Client: My target is an NADPH-dependent FMN reductase-like domain-containing protein from Bacteroidota. The site spans a helix, neighbouring strands and their loops.

Target: METKSLVILGSNRKNSLTESITRKALANIDFDVIDLLDHTIVHYNYDGNYPDADEFDNIIKRILPYDQIIFATPVYWYSMSGVMKVFFDRLTDLITIKKELGRSLKGKNASMIAVGADPQIPDGFEVPFKHTAAYLGIHYQGCTYYATK

Starting minibinder, 92 residues: NVDRLFLEYQRRFLRYLDGELTLEEAAAVKPPKAVAQRYVYFVIEQAFVLYQASAGSSSDPELARLQRAQIQRQRENIQEQARENERRLRRQ

Folding the sequences together gives this model.
């Protein structure tokens, strides 16, 4: 198991405040970053058929060597970013058509970094992350919220 | 024995939160990389609390109150994590 951490960044632009805050929070550890903006991830579909350019499965395979996963997202409309939500919706494949790949996530640890303008994190913001992690056998550690104002 | 060492760093950081250490003393308490790599969520929480403290208190009374409330919640989280870690180590 790789001791290095992996950040899954779901900001809506390059050089975001979410990215800079995440890098500062993790200055004392070794980590790699997957910026979801750099990848083509199409919306979930019931057919399970995706264009060749779709990168979801490859991103999951890149996650496998890491024990510690950190999801970093801005807060938009009380929830994770759209790009992060597209990624999360695609996790449905891991319990349907790609079950073996999904089972390989069991036992990993996940933490959240959320960045938003309000003084407080929205009520219930972390609940979808907690349940999603539990369903996949991932140990949800918690969410830290950075208020920008 | 990484877990036992981690408990020591949790306890040192709680001393800062309880007012027993200065910000400078707390910022100098950095766990070894092996500990930090295993306990990433603590690293994130510690970084957040130190960041808020270095930014200072808002002159707006309502924002200052919300900042204090958030720091108090982080203190409670760290205390709970330390109690859980201590219980786990006693079972060994």
């Amino acid at each position: 198991m790789e001791t290095k951490s992996l950040v899954i960044l779901g900001s809506n632009r390059k050089n975001s405040l979410t990215e800079s805050i995440t890098r500062k929070a993790l200055a004392n550890i070794d980590f790699d970053v997957i910026d979801l903006l750099d990848h083509t991830i199409v919306h979930y579909n019931y057919d399970g058929n995706y264009p060749d350019a779709d990168e979801f499965d490859n991103i999951i395979k890149r996650i496998l060597p890491y024990d510690q996963i950190i999801f970093a997202t801005p807060v938009y409309w009380y929830s994770m970013s759209g790009v992060m939500k597209v990624f999360f919706d695609r996790l449905t494949d891991l319990i349907t058509i790609k079950k073996e790949l999904g089972r390989s996530l069991k036992g990993k640890n996940a933490s959240m970094i959320a960045v938003g303008a309000d003084p407080q994190i929205p009520d219930g913001f972390e609940v979808p992350f907690k349940h999603t992690a539990a369903y996949l056998g991932i140990h949800y550690q918690g969410c830290t919220y950075y208020a920008t104002k | 024995n990484v877990d036992r060492l981690f408990l020591e760093y949790q306890r040192r950081f709680l001393r800062y939160l309880d007012g027993e250490l200065t910000l400078e003393e707390a910022a100098a308490v950095k766990p070894p990389k092996a500990v930090a790599q295993r306990y990433v969520y603590f690293v994130i929480e510690q970084a957040f609390v130190l960041y808020q403290a270095s930014a200072g208190s808002s002159s707006d009374p309502e924002l200052a109150r919300l900042q204090r409330a958030q720091i108090q919640r982080q203190r409670e989280n760290i205390q709970e994590q330390a109690r859980e870690n201590e219980r786990r180590l006693r079972r060994q």

Consultant: Every structure and outcome here is computed, so each verdict reflects a predicted interface rather than a measurement.

Client: Binder I44, on helix 4, rests against target L26, I70, I113 and T144. What does I44G do?

Consultant: The modelled interaction gets much weaker, and the design has no reliably predicted placement. Removing the side chain probably leaves a hydrophobic pocket empty. The start remains the current lead.

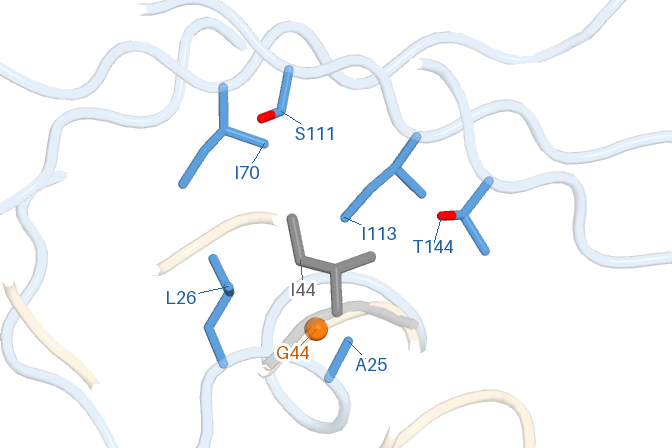
I44G overlaid on the earlier pose near target L26, I70 and I113, with the old side chain gray, the new residue orange and target residues blue. The close-ups each come from a single predicted structure, whose polar contacts are dashed; the text counts only contacts that most of the models share.

Client: Binder A47 touches target A25. How about A47F?

Consultant: That strengthens the modelled interaction and becomes the current lead. The ring reaches target K24, A25 and Y146, probably covering nonpolar surface that alanine leaves exposed.

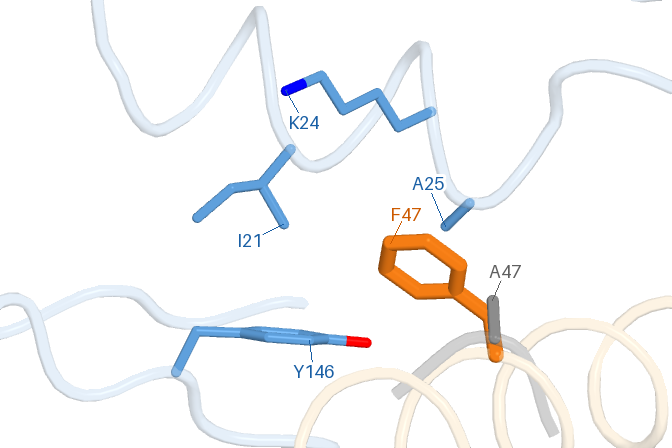
A47F beside target K24, A25 and Y146.

Client: With that ring against target K24, A25 and Y146, what follows from F47V?

Consultant: A weaker modelled interaction. Valine meets target A25 and N28, the binder shifts, and its Q37 loses target I29 and D30. A short, branched side chain seems unable to span the same surface.

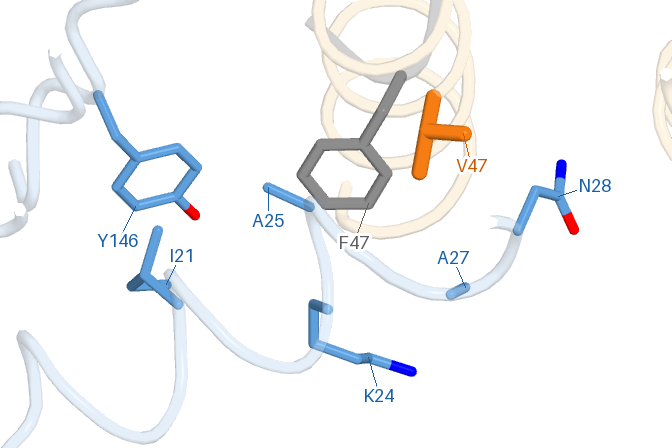
F47V beside target K24, A25, N28 and Y146.

Client: Back in the pocket of target L26, I70, I113 and T144, what about I44F?

Consultant: The modelled interaction weakens sharply. Phenylalanine keeps those neighbours and adds target A25, S111 and a backbone hydrogen bond to Y146, while binder F48 loses target T144. The contacts alone don't explain the drop, but the pocket may be sized for isoleucine, with glycine too small and phenylalanine too bulky.

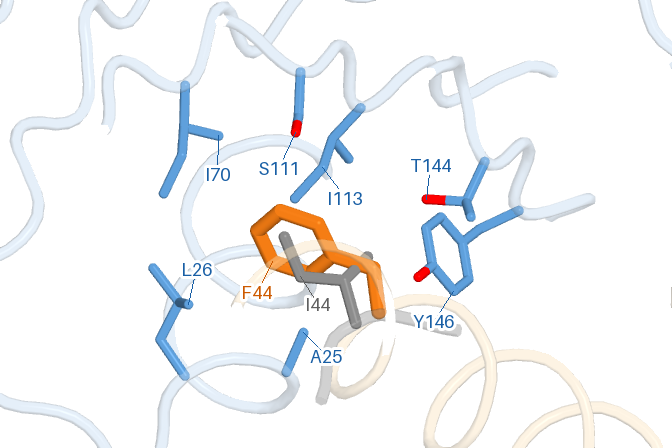
I44F among target L26, I70, I113 and T144.

Client: Binder Q37, on helix 3, lies against target I29 and D30 and hydrogen-bonds to the latter's backbone. And Q37S?

Consultant: It leaves the modelled interaction far weaker. Serine bonds instead to target Q68, N109 and Q141 in a shifted pose, and binder K33 loses its salt bridge with target D30, although binder K30 forms one. Glutamine's reach probably helps hold the binder in register.

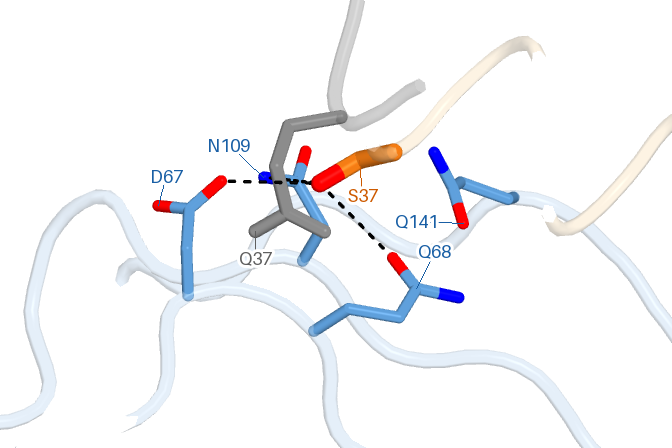
Q37S near target Q68, N109 and Q141, with the old binder overlaid on the new pose.

Client: Binder V40 contacts target I29, Q68 and I70. How does V40N fare?

Consultant: The modelled interaction is about unchanged, so the current lead keeps valine. Asparagine retains target I29 and hydrogen-bonds to S5 and Q68, while binder I44 loses target I70 and T144. New polar bonds may offset lost packing.

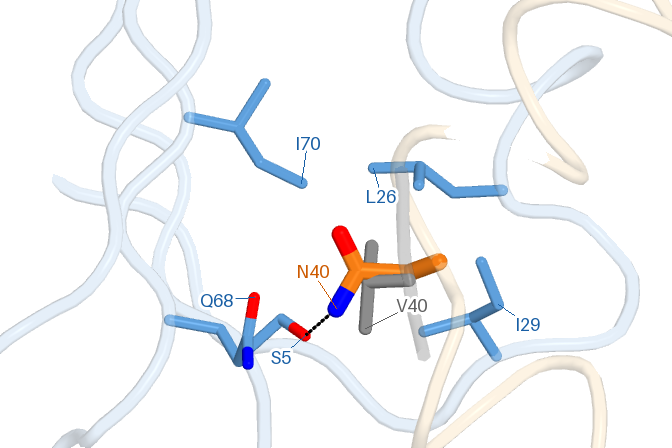
V40N among target S5, I29, Q68 and I70.

Client: Binder Y41 covers target S111, Q141 and G142 and hydrogen-bonds to the C143 backbone. What happens with Y41A?

Consultant: The modelled interaction gets weaker. Alanine touches only target Q141, so losing the ring's coverage and the hydrogen bond is the likely cost.

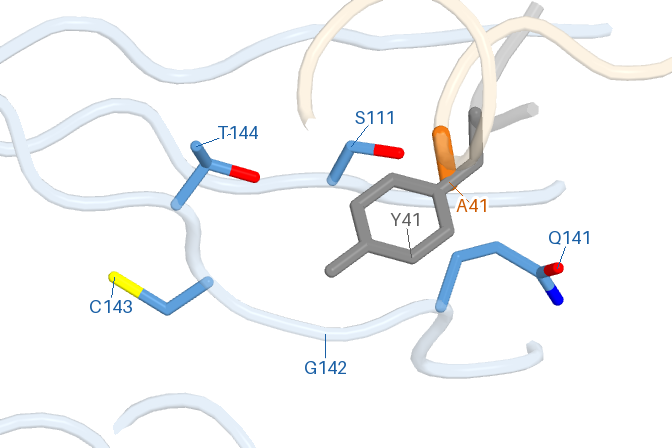
Y41A beside target S111, Q141, G142 and C143.

Client: What if F47L replaces the ring lying on target K24, A25 and Y146?

Consultant: This design has a weaker modelled interaction. Leucine only grazes target A25, and binder Y41 loses its bond to target C143. Hydrophobicity alone appears insufficient without the ring's flat shape and reach.

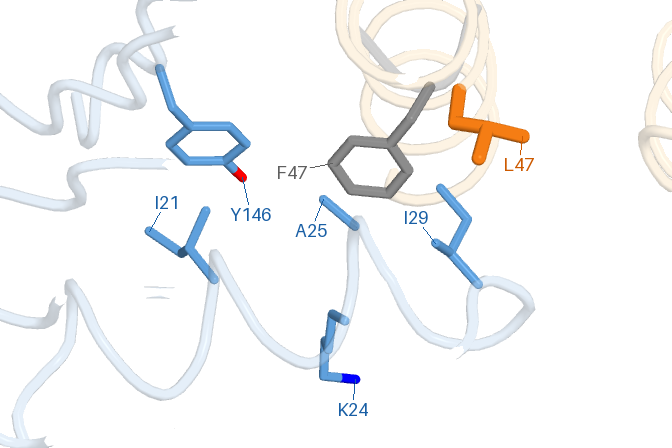
F47L beside target K24, A25 and Y146.

Client: On helix 5, binder L63 leans on target P119. What about L63E?

Consultant: The modelled interaction holds roughly level, and the edit isn't carried forward. Glutamate just brushes target P119 and K149, suggesting that leucine's packing here contributes little.

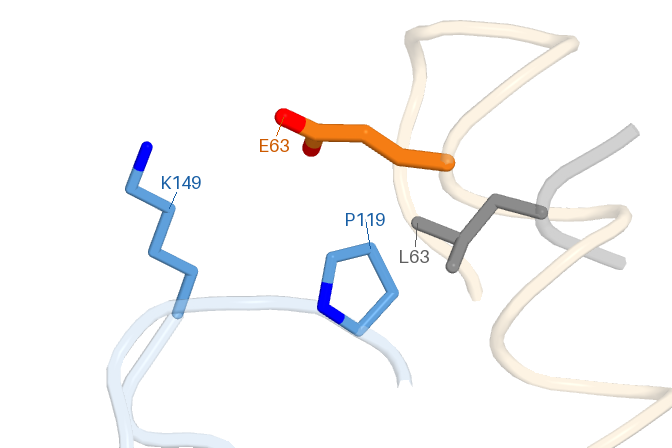
L63E near target P119 and K149.

Client: And Y41N, replacing the tyrosine that meets target S111, Q141, G142 and the C143 backbone?

Consultant: The modelled interaction becomes much weaker. Asparagine touches target Q141 and bonds to its backbone, but loses the rest. That bond apparently cannot replace the ring, though the contacts don't show why this costs more than alanine.

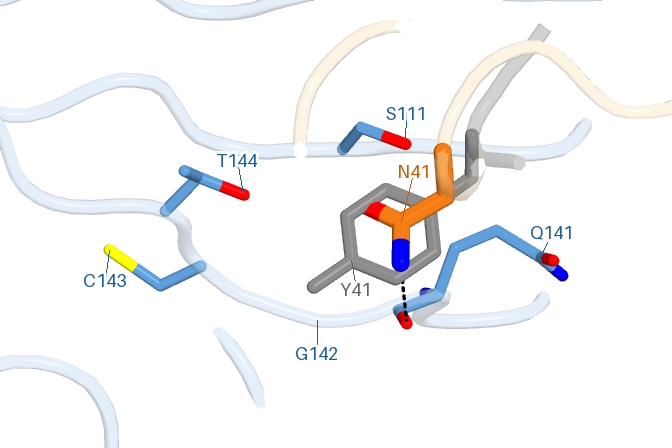
Y41N beside target S111, Q141 and C143.

Client: F47Y adds a hydroxyl to the ring facing target K24, A25 and Y146. The result?

Consultant: It weakens the modelled interaction. Tyrosine keeps the same partners, so the contacts offer no clear explanation. Perhaps the hydroxyl is poorly accommodated on this patch.

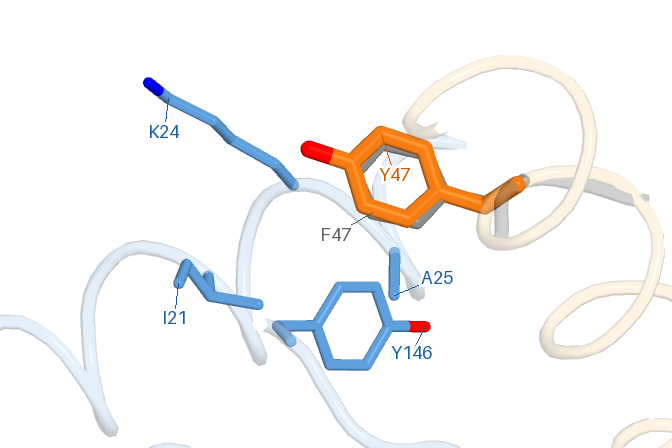
F47Y beside target K24, A25 and Y146.

Client: Y41S puts serine where tyrosine contacts target S111, Q141, G142 and C143. How does that compare?

Consultant: The modelled interaction is weaker than the current lead's. Serine scarcely reaches target S111 and Q141. Like alanine and asparagine, it is probably too short to cover this surface.

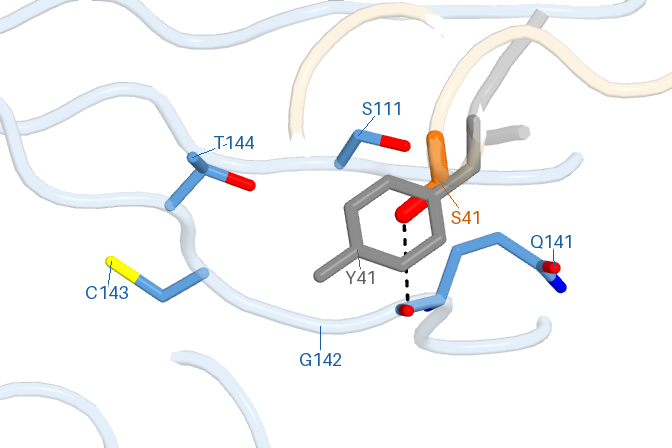
Y41S beside target S111, Q141 and C143.

Client: What does F47Q do, in place of the ring on target K24, A25 and Y146?

Consultant: Here the modelled interaction weakens. Glutamine hydrogen-bonds to target N28 instead, and binder Q37 loses target I29 and D30. Taken together, the edits at this position suggest a preference for a plain aromatic ring.

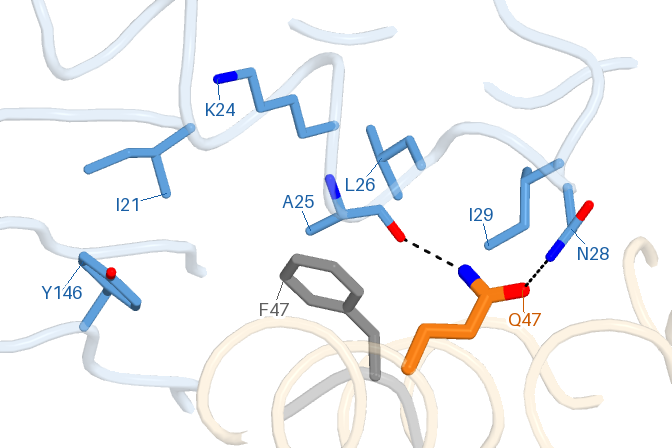
F47Q near target K24, A25, N28 and Y146.

Client: Returning to the binder leucine against target P119, what about L63R?

Consultant: The modelled interaction gets stronger, making A47F+L63R the current lead. Arginine keeps target P119 and hydrogen-bonds to the backbones of A117 and T148. Binder Y41 and E45 also gain packing on target T144, though binder F47 loses target Y146. Arginine's long side chain probably helps by donating bonds to backbone carbonyls, which leucine and glutamate cannot do.

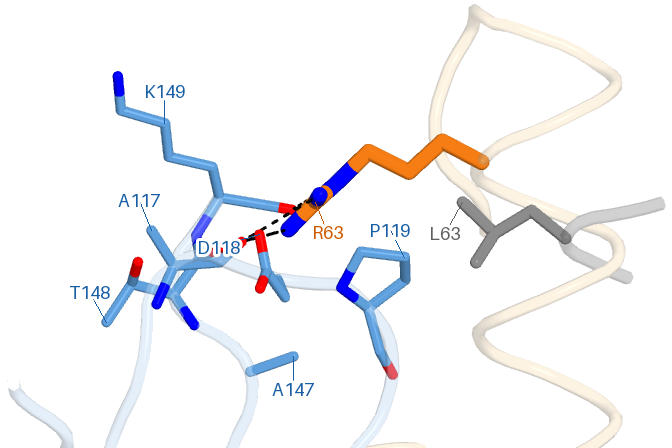
L63R among target A117, P119 and T148.

Client: Nearby, binder L66 rests on target P119 and Q120, with a backbone hydrogen bond to Q120. And L66R?

Consultant: That gives a weaker modelled interaction. Arginine retains only target P119, and binder Y41 and E45 lose target T144. Leucine likely fits more snugly against this loop.

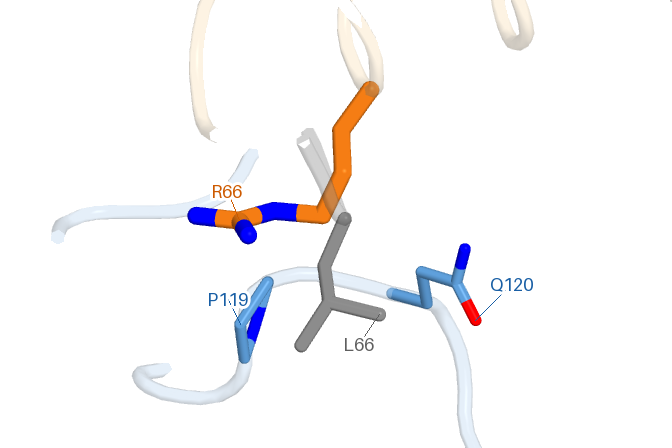
L66R beside target P119 and Q120.

Client: Binder Q52 hydrogen-bonds to the backbone of target Y145 and touches Y146. What comes of Q52I?

Consultant: The modelled interaction loses strength. Isoleucine makes no consistent target contact, and its side chain cannot hydrogen-bond, which probably accounts for the loss.

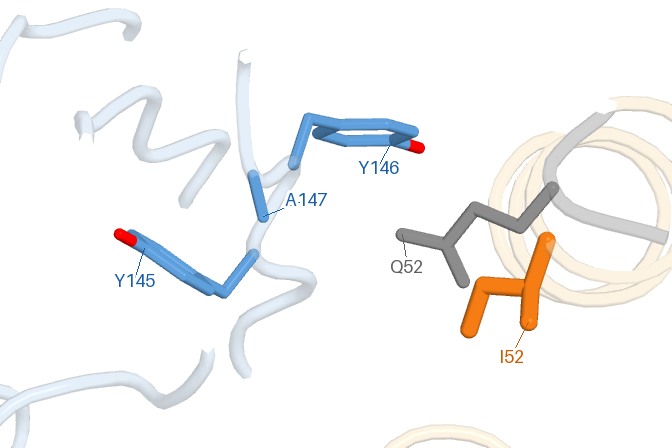
Q52I near target Y145 and Y146.

Client: Which design ranks best overall?

Consultant: A47F+L63R, whose modelled interaction is far stronger than the start's, with a confidently predicted interface.

Its sequence: NVDRLFLEYQRRFLRYLDGELTLEEAAAVKPPKAVAQRYVYFVIEQFFVLYQASAGSSSDPERARLQRAQIQRQRENIQEQARENERRLRRQ

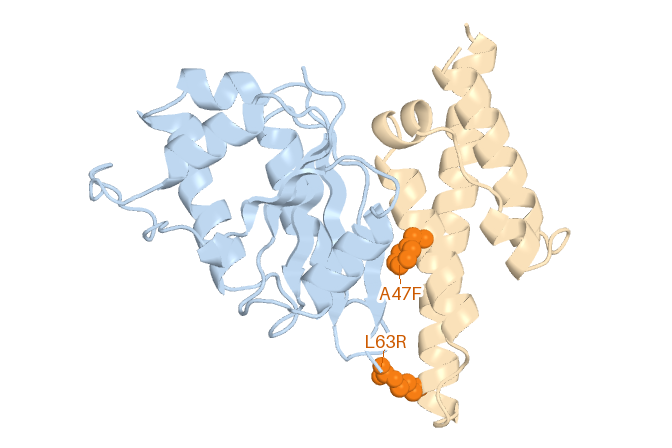
The whole A47F+L63R complex, with the target pale blue, the binder pale orange and the edited side chains as orange spheres.

Client: So what does this target want from a binder?

Consultant: The predictions favor a fitted hydrophobic centre on binder helix 4: I44 in the pocket around target L26, I70 and I113, Y41 across target Q141 to C143, and F47 against target K24 and A25. Around it, they favor long polar side chains that reach the target's backbone, namely binder Q37, Q52 and R63, along with leucine at 66. Binder position 40 accepts valine or asparagine.

They argue most strongly against glycine or phenylalanine at 44, serine at 37 and asparagine at 41. They also disfavor alanine or serine at 41, smaller or more polar replacements for F47, isoleucine at 52 and arginine at 66.